# Fitting a minibinder to a bacterial AIG2-like protein

The surface our binder covers runs from a pair of helices, where hydrophobic side chains sit among charged ones, across to loops rich in glycine, tyrosine and glutamate. It belongs to a bacterial gamma-glutamylcyclotransferase AIG2-like domain-containing protein.

Target sequence: MESLFVYGTLGPGRPNAYILEKIGGAWREGHVAGYLINEGWGAEMGYPGIILDNSGNCVQGFLFTSENLQRHWDVLDEFEGSQYERVPVIVTTDDGETVSSCIYMLKNNGFKPVK

The binder has 69 residues and three helices.

Starting sequence: MTELEAKRRFVRRSMRAYRAGKPVSLRALQHIIEVAEQIGDYAFAAEMRRAKRERERRILRMLNGEENQ

Folding the sequences together gives this model.
């Protein structure tokens, strides 16, 4: 049993939700600690995503849990592409439980959030 | 730089990279589509939606290939 935290278009009702719907699993709402990049549209803009940081903000999203994730990480890595990396993260669910999960975060390029 | 100016620069860079044959993921394509629509570049958004549909066929094949018993 593995989990993936999503904070973008893979989420329920979003344009790419069909991917996780086909994999099949269960959803819980929650958050992780970090910074969303490119939300301010400041200086040099890249692709949006999270950078994990324990001192960061609460980034809201969805925890997807499935017995099927282990055999589909390659398709998820393909969907995300080379700008993102899959890393461990601790998710806090809305009811206060902490869960070990994976997340796709932006690869480190030195970019910082503006404001 | 204004938000609109930043979005226009992103779309121009994305168009240049795409025309140069750089690989692009489905996640990236969806974002490019959304920004192109926000700035009113519907022709480029439509081009990116066609590219996204092609990549979706590959994703679906991978999902089907991963269902071997």
């Amino acid at each position: 049993m593995e989990s993936l935290f999503v904070y973008g278009t893979l989420g329920p009702g979003r344009p790419n939700a069909y991917i996780l719907e086909k994999i099949g699993g269960a959803w819980r709402e929650g958050h992780v600690a970090g910074y969303l990049i490119n939300e301010g549209w400041g200086a040099e803009m890249g692709y949006p995503g999270i950078i994990l940081d324990n001192s960061g903000n609460c980034v809201q999203g969805f925890l997807f849990t499935s017995e099927n994730l282990q055999r589909h990480w390659d398709v998820l890595d393909e969907f995300e592409g080379s700008q993102y990396e899959r890393v461990p993260v601790i998710v806090t669910t809305d009811d206060g439980e902490t869960v070990s999960s994976c997340i796709y975060m932006l690869k480190n390029n030195g970019f910082k959030p503006v404001k | 730089m204004t938000e609109l100016e930043a979005k226009r620069r992103f779309v121009r860079r994305s168009m240049r990279a795409y025309r140069a044959g750089k690989p692009v993921s489905l996640r990236a394509l969806q974002h490019i589509i959304e920004v192109a629509e926000q700035i009113g570049d519907y022709a480029f958004a439509a081009e990116m939606r066609r590219a996204k549909r092609e990549r979706e066929r590959r994703i679906l094949r991978m999902l089907n290939g991963e269902e071997n018993q």

Every structure here is computed, and every effect on binding is judged from the modelled interface rather than measured. Each variant is built on, and compared with, the best design so far, which we call the incumbent.

## 1. Arginine 27 to glycine, glutamate 56 to arginine

Binder Arg27, in helix 2, hydrogen-bonds to target Tyr7, Tyr84 and the Phe79 backbone, and forms a salt bridge with Glu80. In helix 3, Glu56 hydrogen-bonds to target Tyr18. Do you expect this variant to keep, gain or lose binding?

Result: It is predicted to lose binding heavily. Gly27 only grazes the target, and Arg56 meets target Tyr18 without a hydrogen bond. Losing the arginine's network is a likely cause, though both mutations may contribute.

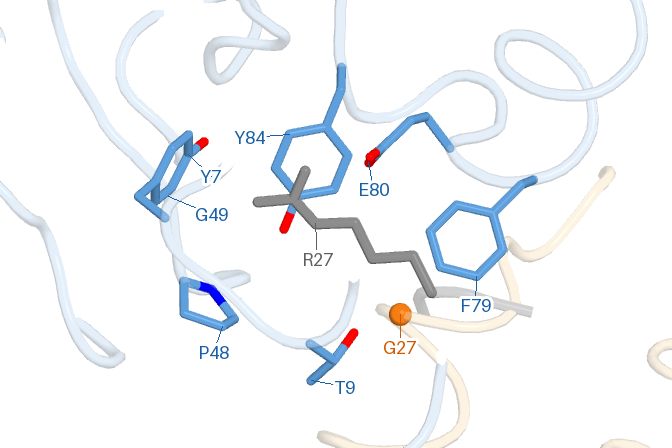
Arginine 27 (gray) to glycine (orange), with target residues in blue, including Tyr7, Phe79, Glu80 and Tyr84. The close-ups each come from a single predicted structure, whose polar contacts are dashed; a bond that most other predictions lack is treated as absent in the text.

## 2. Leucine 26 to phenylalanine, glutamine 30 to asparagine

In helix 2, Leu26 rests against target Phe79, and Gln30 against target Thr9 and Pro15. Can you tell me whether these mutations improve or worsen predicted binding?

Result: They worsen it greatly. The binder cannot be placed reliably, so no contacts explain the loss. The ring may be too bulky, or the amide too short.

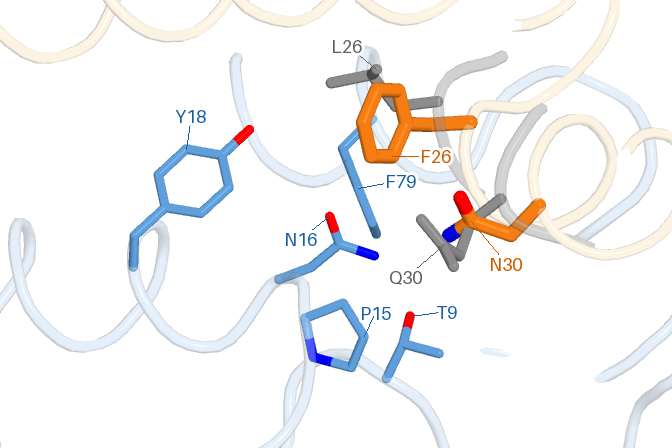
Leucine 26 to phenylalanine and glutamine 30 to asparagine, with target Thr9, Pro15 and Phe79.

## 3. Lysine 52 to arginine, glutamate 66 to leucine

In helix 3, Lys52 hydrogen-bonds to target Asn16, while Glu66 sits near another negative charge, target Asp74. If we swap both, does the binder hold on any differently?

Result: Yes, it is predicted to hold better, and this becomes the incumbent. Arg52 keeps the hydrogen bond, Leu66 meets target His72, and binder Glu67 gains a salt bridge with target Lys22. Trading repulsion for nonpolar contact plausibly helps, but the arginine may share the credit.

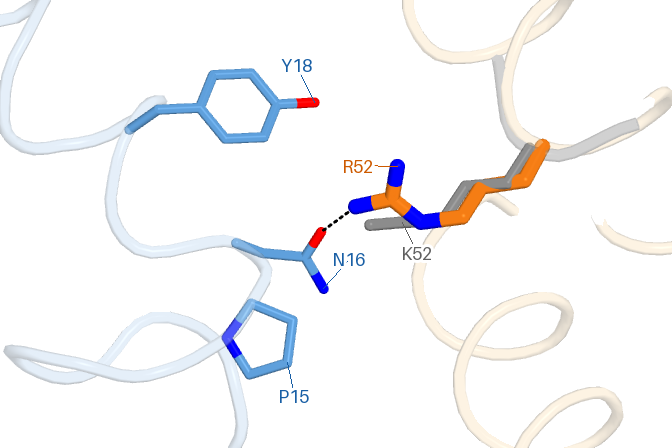
Lysine 52 to arginine, with target Pro15, Asn16 and Tyr18.

## 4. Glutamate 3 to lysine, alanine 28 to glutamate

Glu3, in helix 1, has no lasting target contact; Ala28, in helix 2, touches target Tyr47. Should we expect binding to be kept, gained or lost?

Result: Kept, by prediction, and the incumbent stays. Lys3 brushes target Glu39. Glu28 retains target Tyr47 and hydrogen-bonds to the target's Gln83 backbone, but binder Glu56 releases target Tyr18. Gains and losses may cancel.

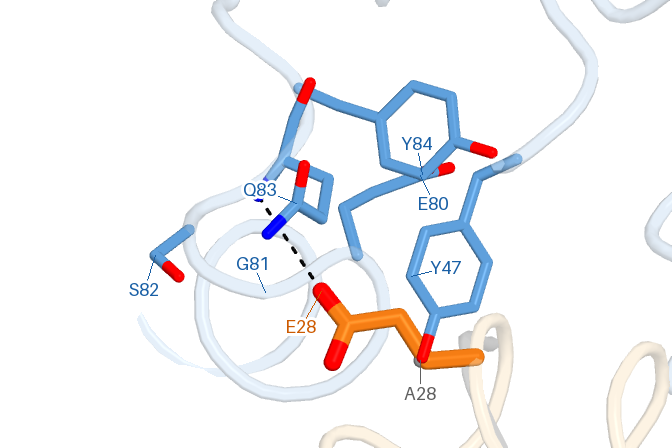
Alanine 28 to glutamate, with target Tyr47, Glu80 and Gln83.

## 5. Glutamate 3 to threonine, isoleucine 59 to valine

Binder Glu3 has no steady partner, whereas Ile59, in helix 3, nestles among target Ile19, Val75, Glu78 and Phe79. Does this pair improve or worsen predicted binding?

Result: It worsens it. Thr3 is equally unengaged, and Val59 reaches only target Ile19. Valine is one carbon smaller and probably underfills this largely hydrophobic site.

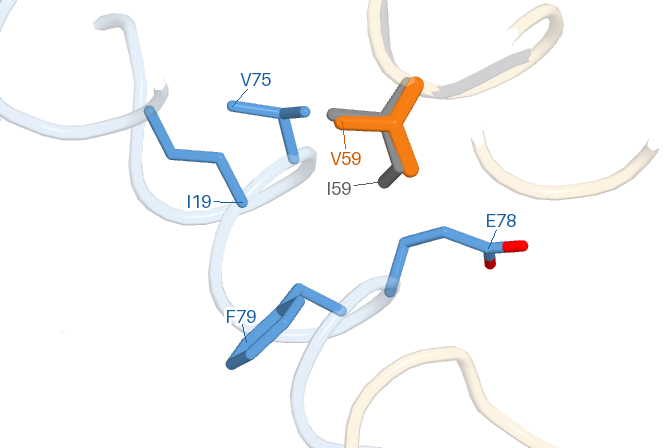
Isoleucine 59 to valine, with target Ile19, Val75, Glu78 and Phe79.

## 6. Arginine 27 to isoleucine, glutamate 56 to asparagine

Binder Arg27 makes polar contacts with target Tyr7 and Glu80, as binder Glu56 does with target Tyr18. With both charges removed, does the hold change?

Result: Yes, the modelled hold is far weaker. Asn56 preserves the bond to target Tyr18. Ile27 lies against target Glu80 and Tyr84 but supplies neither the salt bridge nor the bond to Tyr7, suggesting that nonpolar bulk is insufficient here.

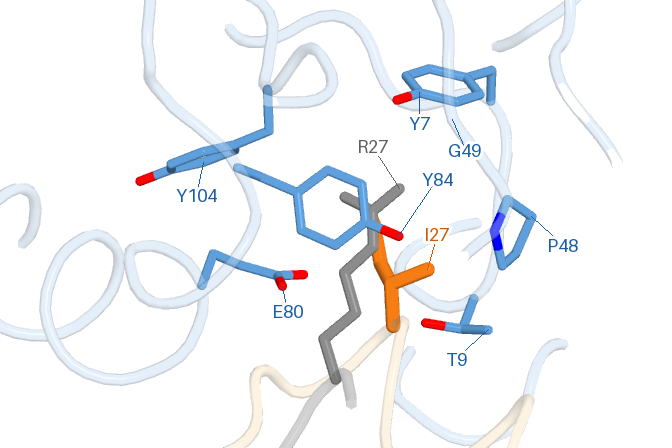
Arginine 27 to isoleucine, with target Tyr7, Glu80 and Tyr84.

## 7. Glutamate 56 to tyrosine, methionine 62 to valine

Along helix 3, Glu56 bonds to target Tyr18, and Met62 spans target Val75 and Glu78. Would you expect this variant to keep, gain or lose binding?

Result: A large loss is predicted. Tyr56 still touches target Tyr18 but bonds to target Asn16, which binder Arg52 releases. Val62 reaches only target Val75, and binder Ile59 loses target Phe79. Either mutation could be unsettling how the helix sits.

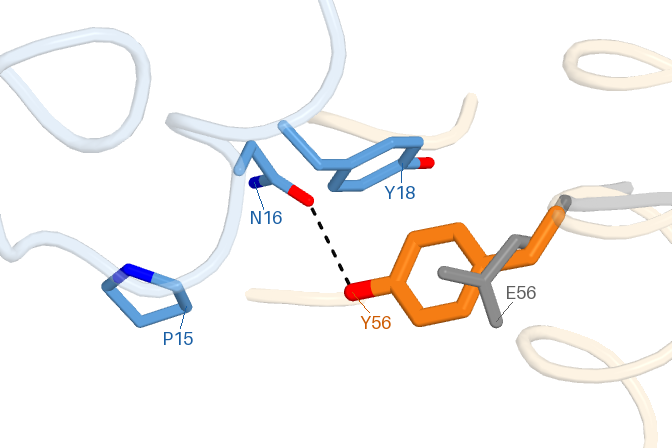
Glutamate 56 to tyrosine, with target Pro15, Asn16 and Tyr18.

## 8. Lysine 7 to histidine, arginine 58 to tyrosine

Lys7, in helix 1, touches target Met45; Arg58, in helix 3, forms a salt bridge with target Glu78. Can you say whether predicted binding improves or worsens?

Result: Neither; it looks neutral, and the incumbent stays. His7 hydrogen-bonds to target Glu39, and Tyr58 leans on target Glu78. The salt bridge seems replaceable, at least alongside these new contacts.

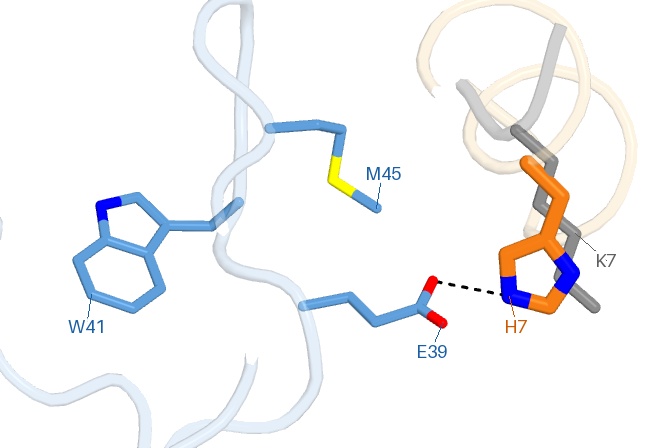
Lysine 7 to histidine, with target Glu39, Trp41 and Met45.

## 9. Asparagine 64 to tyrosine, leucine 66 to aspartate

Near the end of helix 3, Asn64 hydrogen-bonds to target Lys22, and Leu66 touches target His72. Does the binder hold differently after these swaps?

Result: Yes, it is predicted to lose hold. Tyr64 meets target Lys22 without the hydrogen bond, and Asp66 finds no stable partner. An acid may suit this position poorly, with target Asp74 nearby, though the lost bond could also matter.

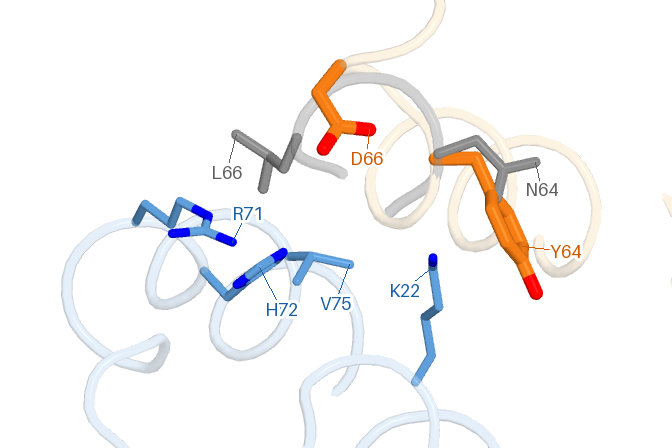
Leucine 66 to aspartate and asparagine 64 to tyrosine, with target Lys22, Arg71 and His72.

## 10. Arginine 27 to proline, alanine 28 to arginine

Binder Arg27 engages target Tyr7, Glu80 and Tyr84, and bonds backbone to backbone with target Phe79. Its neighbour Ala28 touches target Tyr47. With arginine moved one place along, is binding likely kept, gained or lost?

Result: Lost, by a wide predicted margin. No dependable arrangement of the complex emerges, so we can only infer why. Proline lacks both arginine's charge and a backbone hydrogen to donate, and Arg28 apparently cannot compensate.

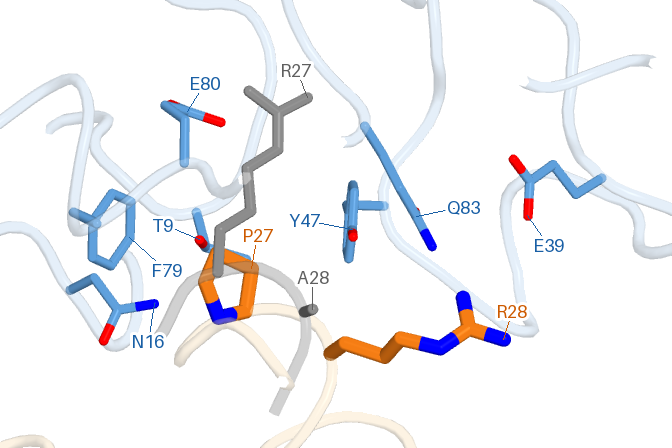
Arginine 27 to proline and alanine 28 to arginine, with target Tyr47, Phe79 and Glu80.

## 11. Arginine 52 to lysine, leucine 66 to isoleucine

Binder Arg52 bonds to target Asn16, and binder Leu66 rests on target His72. Do these conservative mutations improve or worsen predicted binding?

Result: They worsen it. Lys52 keeps the bond, and Ile66 touches target Arg71 and His72. Binder Ile32 loses target Tyr47, but other contacts appear, so the contacts offer no clear explanation.

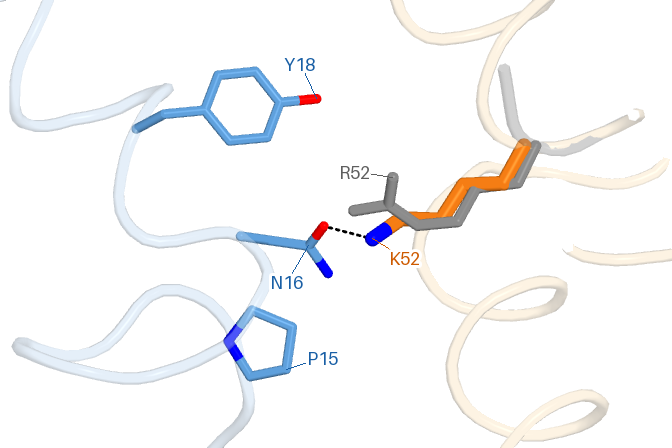
Arginine 52 to lysine, with target Pro15, Asn16 and Tyr18.

## 12. Arginine 13 to isoleucine, alanine 28 to glutamate

Arg13, in helix 1, hydrogen-bonds to the backbone of target Met45; binder Ala28 touches target Tyr47. If we swap in this variant, does the hold change?

Result: Yes, the predicted hold is better, and both mutations join the incumbent. Ile13 lies against target Met45, Glu28 against target Tyr47 and Gln83, and binder Phe10 and Val35 reach target Glu39. Since Glu28 also appears in neutral variant 4, the hydrophobic pairing with methionine is a tempting explanation, but neither mutation is tested alone.

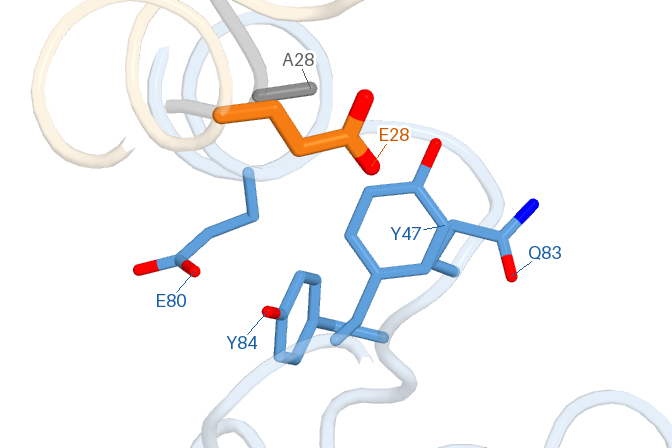
Alanine 28 to glutamate, with target Tyr47, Gln83 and Tyr84.

## 13. Alanine 17 to tryptophan, arginine 27 to methionine

Ala17, in helix 1, just brushes target Met45, while binder Arg27 bonds to target Tyr7 and Glu80. Do you expect these long or bulky replacements to keep, gain or lose binding?

Result: A severe loss is predicted. Trp17 only skims target Gln83, and binder Phe10, Ile13 and Val35 lose contacts. Met27 retains target Phe79 and Tyr84 but not Tyr7 or Glu80. Length probably cannot replace arginine's charged tip, and tryptophan may also displace helix 1.

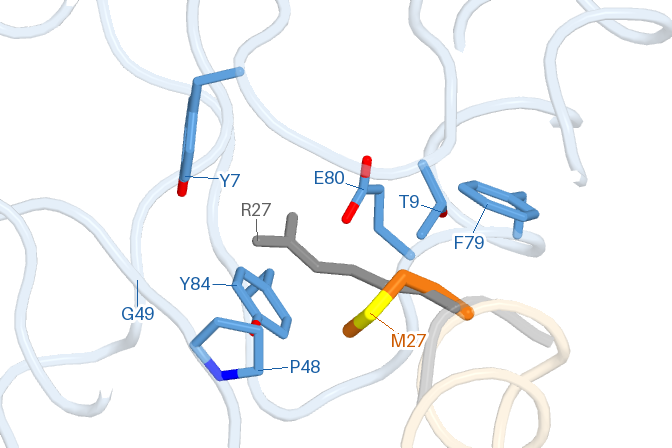
Arginine 27 to methionine, with target Tyr7, Phe79, Glu80 and Tyr84.

## 14. Arginine 9 to tryptophan, glutamate 28 to lysine

Arg9, in helix 1, bonds to the backbone of target Ala43; binder Glu28 touches target Tyr47 and Gln83. Is predicted binding improved or worsened?

Result: Worsened. Trp9 rests on target Ala43 and Glu44, while Lys28 switches to bonding with the target's Gly46 backbone. Binder Ile13 loses target Met45, so the fit along this loop may be disturbed.

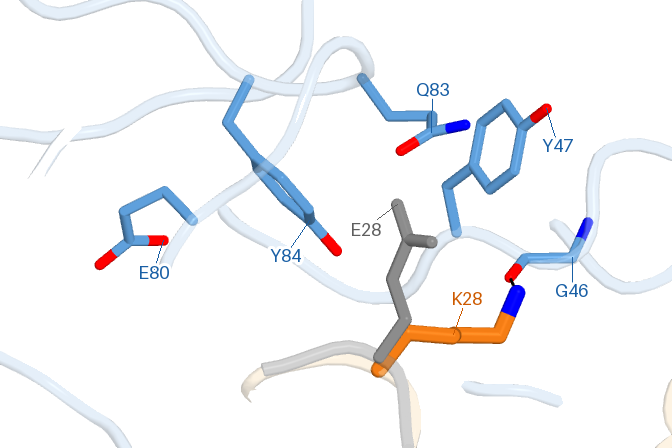
Glutamate 28 to lysine, with target Gly46, Tyr47 and Gln83.

## 15. Leucine 26 to isoleucine, histidine 31 to glutamate

In helix 2, Leu26 touches target Phe79, and His31 hydrogen-bonds to target Glu39 while resting on target Pro48. Does this variant hold on any differently?

Result: Yes, its computed hold is weaker. Ile26 keeps target Phe79, but Glu31 retains only target Pro48. Replacing an acid's hydrogen-bond partner with another acid probably costs something, although isoleucine's different branching may too.

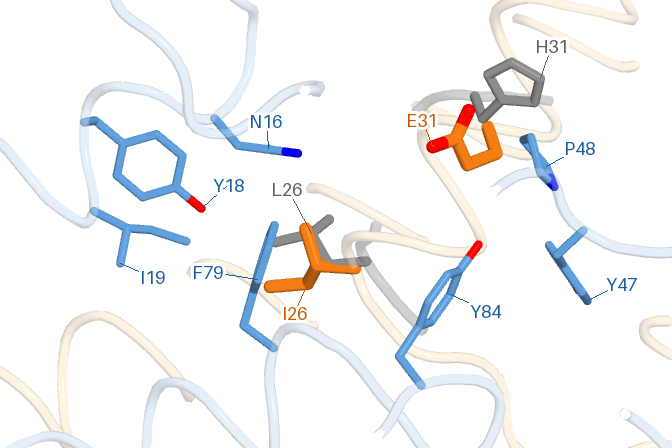
Leucine 26 to isoleucine and histidine 31 to glutamate, with target Tyr47, Pro48 and Phe79.

## 16. Leucine 60 to tryptophan, methionine 62 to asparagine

In helix 3, Leu60 contacts target Tyr18 and Lys22, and Met62 contacts target Val75 and Glu78. Should binding be kept, gained or lost?

Result: Lost, and the predicted drop is large. Trp60 keeps the same partners, but Asn62 misses target Glu78, as valine does in variant 7. Distant contacts with target Arg14 and Glu39 also disappear. The shorter side chain or the bulkier ring may shift the whole binder.

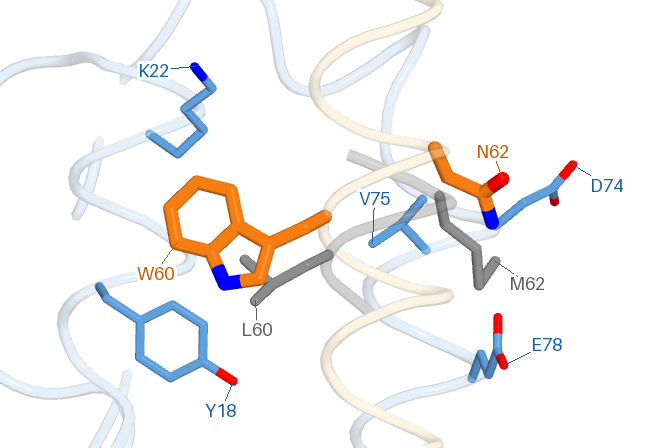
Methionine 62 to asparagine and leucine 60 to tryptophan, with target Tyr18, Lys22, Val75 and Glu78.

## What does this target want?

The best design is variant 12, predicted to bind far better than the start. It carries arginine 13 to isoleucine, alanine 28 to glutamate, lysine 52 to arginine and glutamate 66 to leucine.

Final sequence: MTELEAKRRFVRISMRAYRAGKPVSLRELQHIIEVAEQIGDYAFAAEMRRARRERERRILRMLNGLENQ

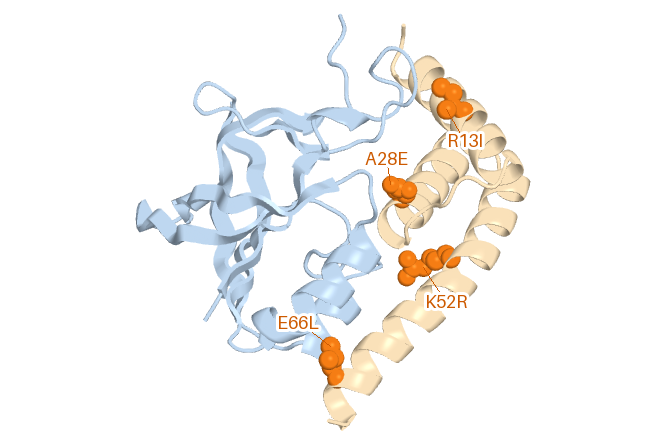
The whole final complex, with the target pale blue, the binder pale orange and side chains that differ from the start as orange spheres.

Because the mutations come in pairs, preferences at single positions remain inferences. The predictions most consistently favor arginine at binder position 27, where it engages target Tyr7, Phe79, Glu80 and Tyr84. Nearby, they favor keeping binder Leu26 and Gln30, with His31 as a hydrogen-bond partner for target Glu39. Glutamate is accommodated at 28, and isoleucine at 13 appears to suit target Met45.

Along helix 3, they favor nonpolar side chains with enough reach: Ile59 and Met62 around target Val75, Leu60 against target Tyr18, and Leu66 against target His72. Binder Arg52 and Glu56 add hydrogen bonds to target Asn16 and Tyr18, while binder positions 7 and 58 seem more forgiving. The predictions argue against replacing Arg27, shortening 59 or 62, putting acids at 31 or 66, and assuming that a larger ring makes a better fit.